# Redesigning a minibinder against an SRPBCC family protein

The target is an SRPBCC family protein from Mycobacteriaceae.

Target sequence: MILFERSFAYTPTLIWQVMVDPDLWSLQTNGFRPEVGCQYRITHPAIMGTRLLGTGDCTVVAADPGRLLAVEFVGAVREGDPARWTISHGLAATDGGTTVLTTHLDGVDIHDQSERVLLRIVTDSTARSLHLLNERLHTRH

Starting binder sequence: MTDEEVIEELAKLMRELQRLVKEGSPTKKSLRKIEKDFLDLVEDNEEIFFGSDNPELKSIIADLNRSNHETWNKYFG

This is the structural model for those sequences.
Amino acid sequence: MILFERSFAYTPTLIWQVMVDPDLWSLQTNGFRPEVGCQYRITHPAIMGTRLLGTGDCTVVAADPGRLLAVEFVGAVREGDPARWTISHGLAATDGGTTVLTTHLDGVDIHDQSERVLLRIVTDSTARSLHLLNERLHTRH
Amino acid sequence: MTDEEVIEELAKLMRELQRLVKEGSPTKKSLRKIEKDFLDLVEDNEEIFFGSDNPELKSIIADLNRSNHETWNKYFG
Repeated sequence: MILFERSFAYTPTLIWQVMVDPDLWSLQTNGFRPEVGCQYRITHPAIMGTRLLGTGDCTVVAADPGRLLAVEFVGAVREGDPARWTISHGLAATDGGTTVLTTHLDGVDIHDQSERVLLRIVTDSTARSLHLLNERLHTRH
Repeated sequence: MTDEEVIEELAKLMRELQRLVKEGSPTKKSLRKIEKDFLDLVEDNEEIFFGSDNPELKSIIADLNRSNHETWNKYFG
């Protein structure tokens, strides 16, 4: 599913340089590098009653500079099947000199209450990170 | 619901958890019932749970989370 679609008045290369800064992403990360096969961990809020333990193991599955960053997320769970999501950020330059960033999220089980709550957390976190991305791009120019 | 109404519902869940512990036998079923009621409250009030800066709300959520975790570990860990 498309989580976000936003236009930026910057080139895909410049957006990429800022986008791969680990400090951009508001969920705590440890060990992220924009390289296929990189494994790192994120921390997210644990909410009572969710089967989620508040951590997720991530693997970079695509890292094409200026074009695509994709990550497989596996959420740690107390019981049952883990949350297994693919989060991707695609960049596409337009004829008008802007770049469209599209965030896709795949694998969410909307029938699982724990995954619906985590979806809200990730959605809000991603929105804050995209806002910060725009601010950093503006400050650098 | 208002922040105060949500806080009162969370307080009811805390009192029920405390009652189960004091009366000496929480079960997985009774703990899961409290957790389900909490999650329903979260989903019915997402703007409050994810958007409010109310320190009393944050404190009772943290206290309830901690008490629930400790109870699971004590009886089922």

Every structure and effect described here comes from comparing computed predictions, and none has been measured.

## Glu46Tyr

What should we expect from Glu46Tyr, in the binder's second helix? It is predicted to enhance binding. The glutamate forms a salt bridge with target Arg120. Tyrosine instead lies against the target's Val117 and Arg120 and hydrogen-bonds to the backbone of its Arg116. This broader contact seems to outweigh losses at target Ile47 and Met48, and the variant becomes our working design.

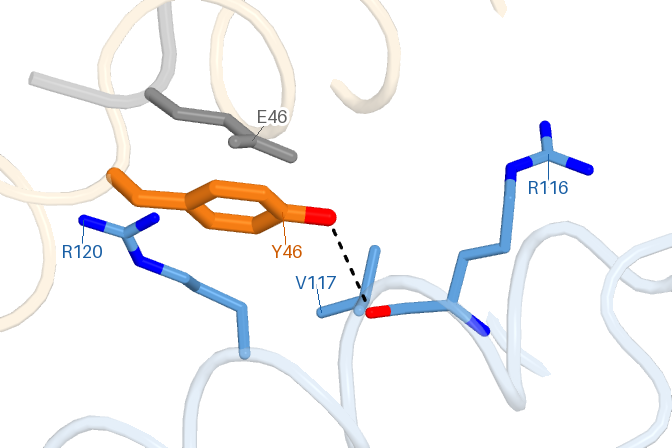
Glu46Tyr with Arg116, Val117 and Arg120 of the target, showing the old side chain in gray, the new one in orange and target residues in blue. Only one of the repeated predictions is pictured each time, with dashes for its possible hydrogen bonds; the text counts only contacts that most of the models share.

## Tyr46Trp and Asn68Ile

Is Tyr46Trp neutral when paired with Asn68Ile in the third helix? Yes, the pair is predicted to be about neutral. Tryptophan gives up the backbone hydrogen bond but reaches target Ile121, while residue 68 leaves target Met48 and only grazes Arg78. The binder also shifts, bringing its Val42 and Trp72 against the target and taking its Leu64 off Met48. Gains may offset losses, and we keep neither change.

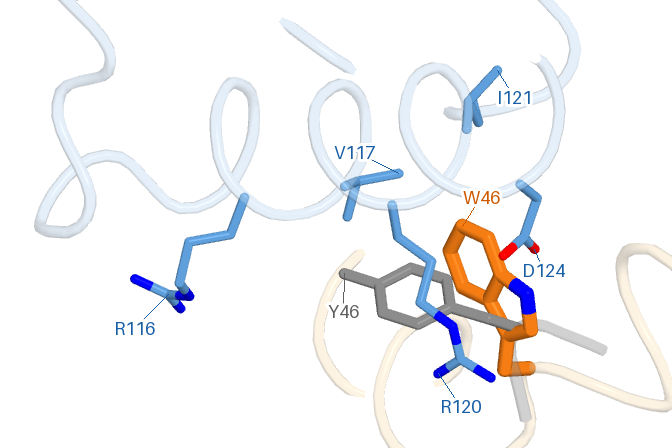
Tyr46Trp with target residues Arg116, Val117, Arg120, Ile121 and Asp124.

## Tyr46Val

Does Tyr46Val compromise binding? No, predicted binding is intact. Valine cannot make tyrosine's hydrogen bond, but it rests against target Arg120 and Ile121, and binder Glu43 gains a backbone hydrogen bond with that arginine. Nonpolar contact appears to be enough in this setting. With no clear gain, tyrosine stays.

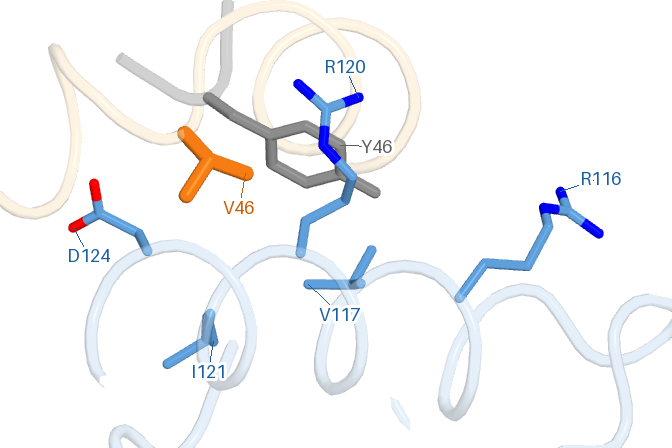
Tyr46Val with target residues Arg116, Val117, Arg120, Ile121 and Asp124.

## Phe38Ile

We need a binder at least as good as the working design, so does Phe38Ile clear that bar? Yes, it is predicted to surpass it. This second-helix phenylalanine contacts Met48 in a target loop, whereas isoleucine meets both Met48 and Gly49.

Binder Asn68 loses its contact with that methionine, but binder Leu39 and Glu43 gain contacts with target Ser114 and Val117, and binder Tyr46 now hydrogen-bonds to the backbone of target Arg120. The smaller side chain may let the whole helix settle differently. We carry Ile38 forward.

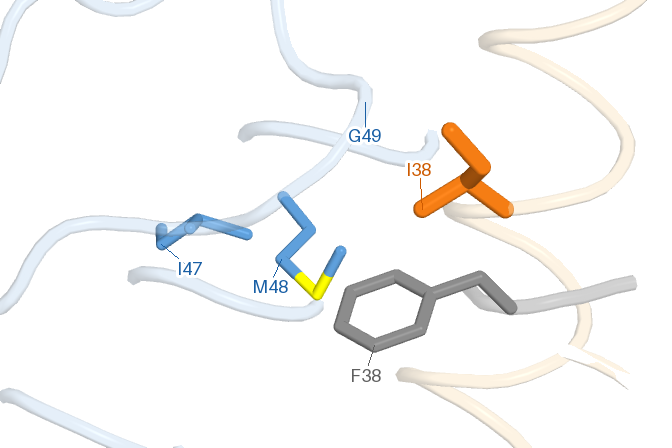
Phe38Ile beside target residues Ile47, Met48 and Gly49.

## Tyr46Glu and Glu47Asp

If we introduce Tyr46Glu and Glu47Asp, should the binder improve? No, expect a large decline. In the working design, tyrosine now lies against target Arg120, Ile121 and Asp124, hydrogen-bonding to Asp124 and to the backbone of the other two. Glutamate makes a salt bridge but reaches only Arg120. Binder residue 47 merely brushes that arginine in either form, so losing tyrosine is the likelier cause, although this pair cannot establish it. Both changes are dropped.

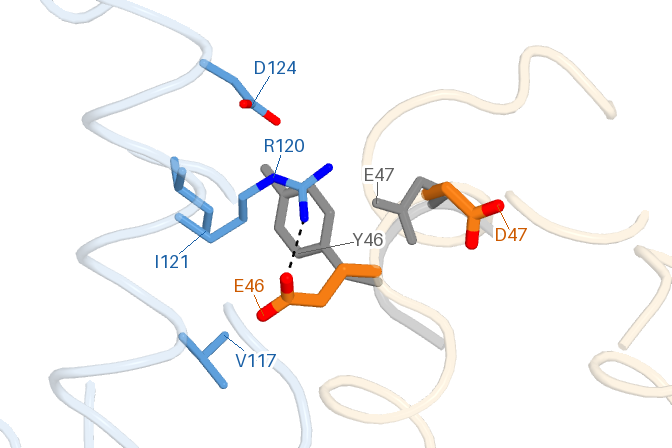
Tyr46Glu and Glu47Asp with target residues Val117, Arg120, Ile121 and Asp124.

## Arg32Ile and Tyr46Phe

What is the expected effect of Arg32Ile together with Tyr46Phe? Binding is expected to diminish sharply. Arg32, in the binder's second helix, forms a salt bridge with target Glu79, while isoleucine finds no lasting contact. Phenylalanine keeps a ring against target Arg120 and Ile121 but lacks the hydroxyl for tyrosine's hydrogen bonds. Binder Lys28 takes over the bridge to Glu79 without rescuing the design. Either change could contribute, and neither is kept.

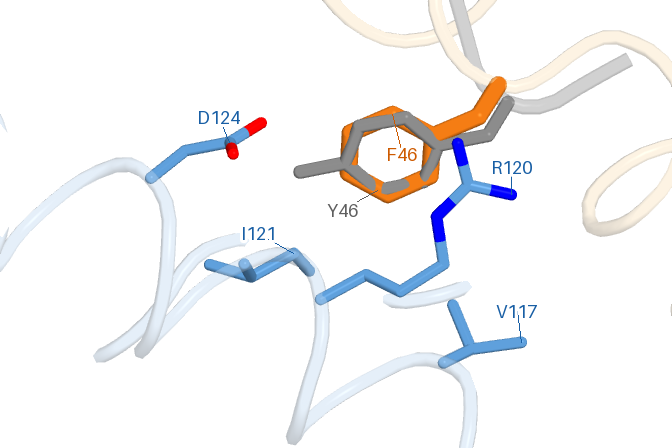
Tyr46Phe with target residues Val117, Arg120, Ile121 and Asp124.

## Glu35Gln

Is Glu35Gln a neutral change for binding? Yes, it is modelled as about neutral. Glutamine preserves this second-helix position's contact with target Gly49 but, being uncharged, loses the salt bridge to target Arg78. That bridge may be worth little, as is common for charge pairs that compete with water. The working design retains glutamate.

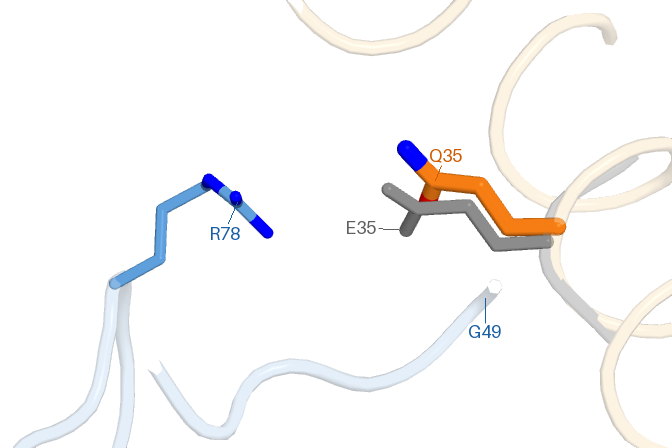
Glu35Gln beside target residues Gly49 and Arg78.

## Ile61Leu

Does Ile61Leu, in the third helix, compromise binding? Yes, predicted binding is weaker. Both isomers touch target Met48, so the differences lie elsewhere: binder Leu39 and Phe49 lose contact with target Gly49 and Met48 respectively, and binder Tyr46 loses its hydrogen bond to the backbone of target Arg120. Moving the side chain's branch point may disturb how its neighbours fit. We keep isoleucine.

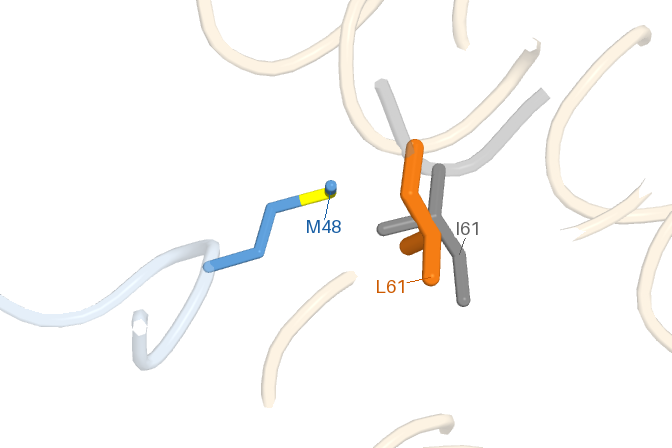
Ile61Leu beside target Met48.

## Tyr46Trp

Does Tyr46Trp on its own at least match the working design? No, it is predicted to fall far short. Tryptophan covers target Val117, Arg120 and Ile121 but makes none of tyrosine's hydrogen bonds and loses Asp124.

Its earlier, neutral showing comes with Asn68Ile and before Phe38Ile. Tyrosine now has a fuller set of contacts, so there is plausibly more to lose by replacing it. The working design is unchanged.

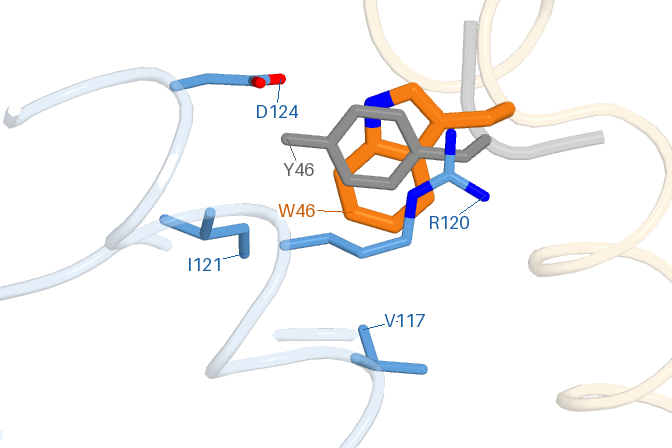
Tyr46Trp with target residues Val117, Arg120, Ile121 and Asp124.

## Tyr46Asn

Should we expect an improvement from Tyr46Asn? No, expect a steep decline. Asparagine can form hydrogen bonds, but here it only skims target Arg120, leaving Ile121 and Asp124 without this partner. A polar group seems of little use without the reach and surface that tyrosine's ring supplies. We set this design aside.

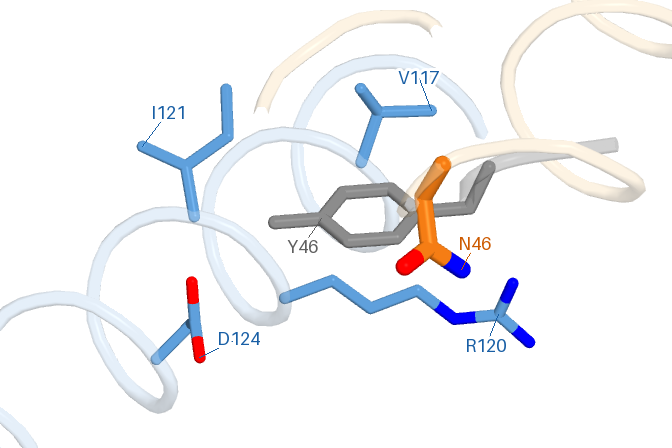
Tyr46Asn with target residues Val117, Arg120, Ile121 and Asp124.

## Tyr46Glu and Ile61Thr

How should Tyr46Glu combined with Ile61Thr affect binding? It is expected to diminish greatly. Glutamate again contacts only target Arg120, while threonine still touches target Met48, as isoleucine does. We cannot separate the two effects, but both designs that restore Glu46 fare badly, suggesting that its salt bridge is a poor substitute for tyrosine's contacts. Neither change goes forward.

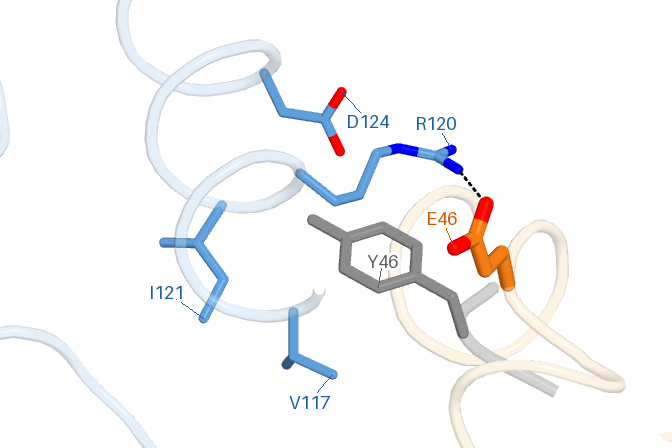
Tyr46Glu with target residues Val117, Arg120, Ile121 and Asp124.

## Glu35Asp and His69Phe

Are Glu35Asp and His69Phe neutral together? No, they are predicted to be beneficial. The shorter aspartate keeps both the contact with target Gly49 and the salt bridge to Arg78. In the third helix, histidine has no stable contact, while phenylalanine lightly touches target Ala46, Leu53 and Arg78.

Binder Asn65 also regains a hydrogen bond to the backbone of target Met48, though some contact with target Ser114 and Val117 is lost. A better fit against the target's loops may explain the gain, which we cannot assign to either change alone. Both enter the working design.

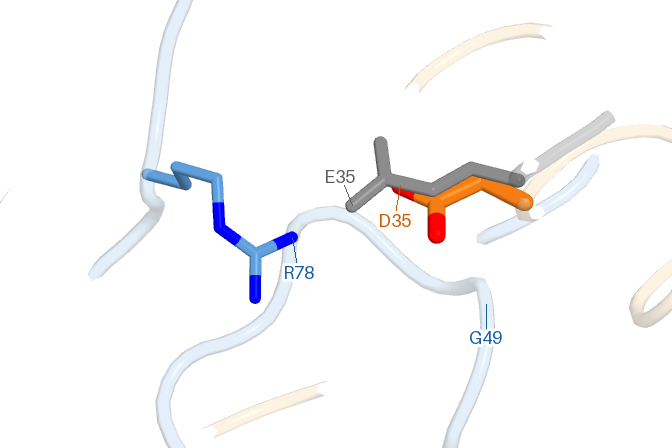
Glu35Asp beside target residues Gly49 and Arg78.

## Arg32Met and Phe69Val

Do Arg32Met and Phe69Val compromise binding? Yes, computed binding suffers. Methionine cannot form the salt bridge with target Glu79, and valine loses phenylalanine's light contacts with the target's loops. The hydrogen bond from binder Asn65 to target Met48 disappears too. Lost charge, lost bulk or both may be responsible, and we retain Arg32 and Phe69.

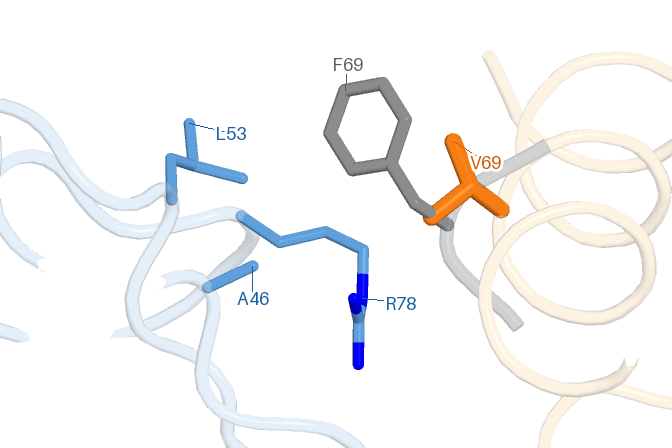
Phe69Val with target residues Ala46, Leu53 and Arg78.

## Val42Ile

Does Val42Ile meet the standard of the working design? Yes, and it is predicted to exceed it. This second-helix valine only just reaches target Met48 and Val117. Isoleucine, larger by one carbon, sits firmly against Val117, probably filling a small gap. Binder Phe50 and Asn68 also gain contacts with target Arg120 and Met48.

Notice that binder Tyr46 loses its hydrogen bond to target Asp124 here, so that bond alone is unlikely to explain tyrosine's value. We carry Ile42 forward.

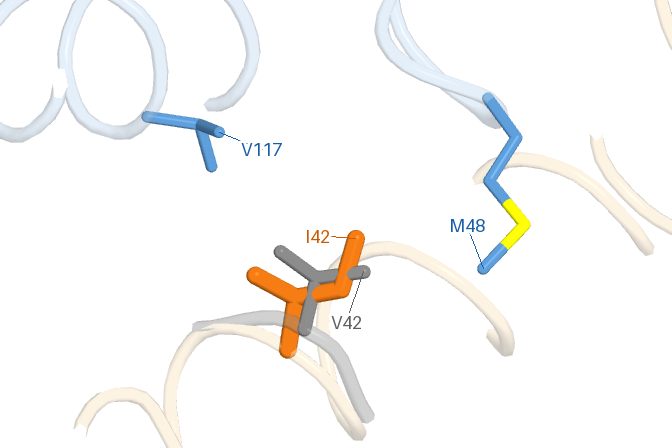
Val42Ile with target residues Met48 and Val117.

## Pro26Val

If we introduce Pro26Val, should the binder improve? No, expect no meaningful change. The position lies in a binder loop, where neither residue makes lasting contact with the target. Binder Phe50 comes away from target Arg120 at no apparent cost. Proline stays.

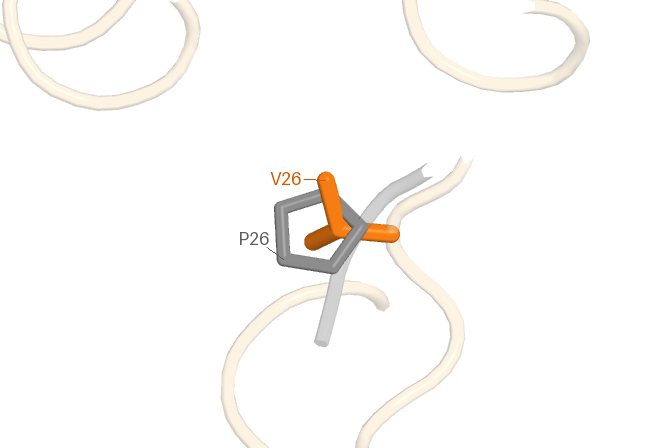
Pro26Val, with no target residue near enough to be drawn.

## Phe49Met

What effect should Phe49Met, in the second helix, have on binding? It is expected to enhance it. Both side chains only graze target Met48, so the direct contact does not explain the result. Elsewhere, binder Leu39 reaches target Val117, and binder Tyr46 regains target Ile121 and the hydrogen bond to the Arg120 backbone, while binder Phe50 leaves Arg120. Flexible methionine may help its neighbours settle. It joins the working design.

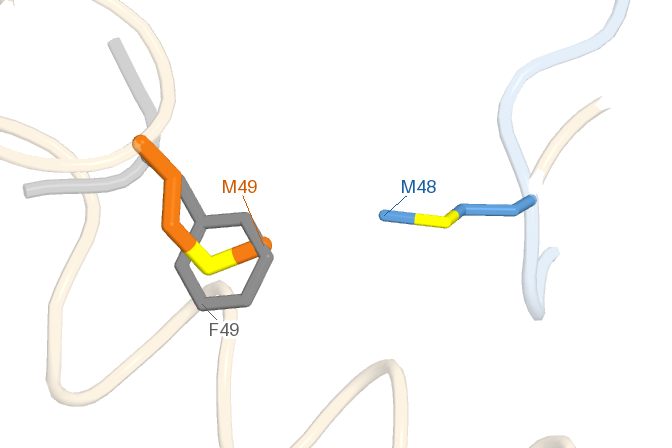
Phe49Met beside target Met48.

## Tyr46Lys

Is Tyr46Lys neutral for binding? No, it is predicted to be severely detrimental. This design cannot be placed on the target with confidence, so we have no new contacts to interpret. Lysine removes the ring and hydroxyl that engage target Arg120, Ile121 and Asp124, and its charge might repel the arginine, but that is conjecture. We keep tyrosine.

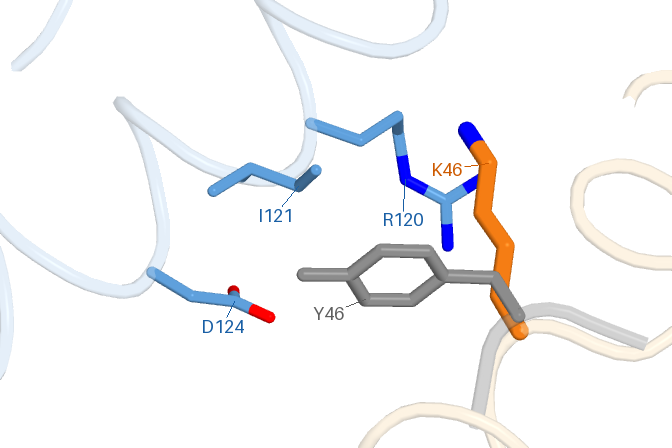
Tyr46Lys overlaid on the earlier design's pose, with target residues Arg120, Ile121 and Asp124.

## Glu43Met

Does Glu43Met compromise binding? Yes, binding is predicted to weaken. This second-helix glutamate hydrogen-bonds to target Gln113 and forms a salt bridge with target Arg116. Methionine trades both for contact with target Val117, which binder Leu39 then loses, and binder Tyr46 gives up its backbone hydrogen bond. The new nonpolar contact apparently does not repay these losses, so glutamate remains.

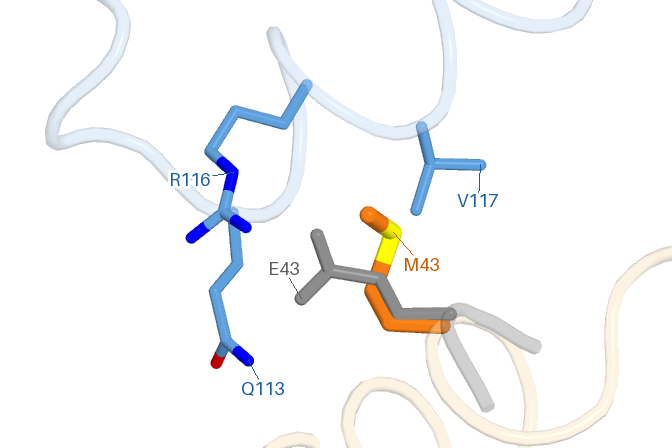
Glu43Met with target residues Gln113, Arg116 and Val117.

## The resulting design

The best design combines Glu35Asp, Phe38Ile, Val42Ile, Glu46Tyr, Phe49Met and His69Phe. It is predicted to bind far better than the starting binder, and its interface is modelled with confidence.

Final sequence: MTDEEVIEELAKLMRELQRLVKEGSPTKKSLRKIDKDILDLIEDNYEIMFGSDNPELKSIIADLNRSNFETWNKYFG

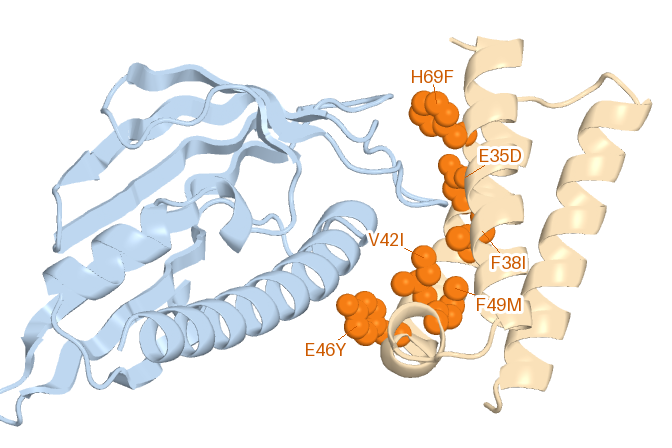
The whole final complex, with the target in pale blue, the binder in pale orange and the side chains that differ from the start as orange spheres.

## What does this target want from a binder?

Against the target's helix, the predictions favor tyrosine at binder position 46, where it combines ring contact with hydrogen bonding around target Arg120, Ile121 and Asp124. They also favor isoleucine at 42 against target Val117 and glutamate at 43 facing target Gln113 and Arg116. Binder Leu39, Asp40, Glu47 and Phe50 complete this face, though none is tested alone.

Around the target's Met48 loop, the predictions favor isoleucine at binder positions 38 and 61 and methionine at 49, with binder Leu64, Asn65 and Asn68 adding further contacts. Aspartate at 35 and phenylalanine at 69 are favored as a pair, although the charge at 35 looks dispensable where it is tested. Arginine at 32, opposite target Glu79, seems worth keeping, but that evidence comes only from paired changes.

Above all, the predictions argue against replacing Tyr46 once Ile38 is present, even with another aromatic residue. They also disfavor leucine at 61, methionine at 43, and giving up Arg32 and Phe69 together.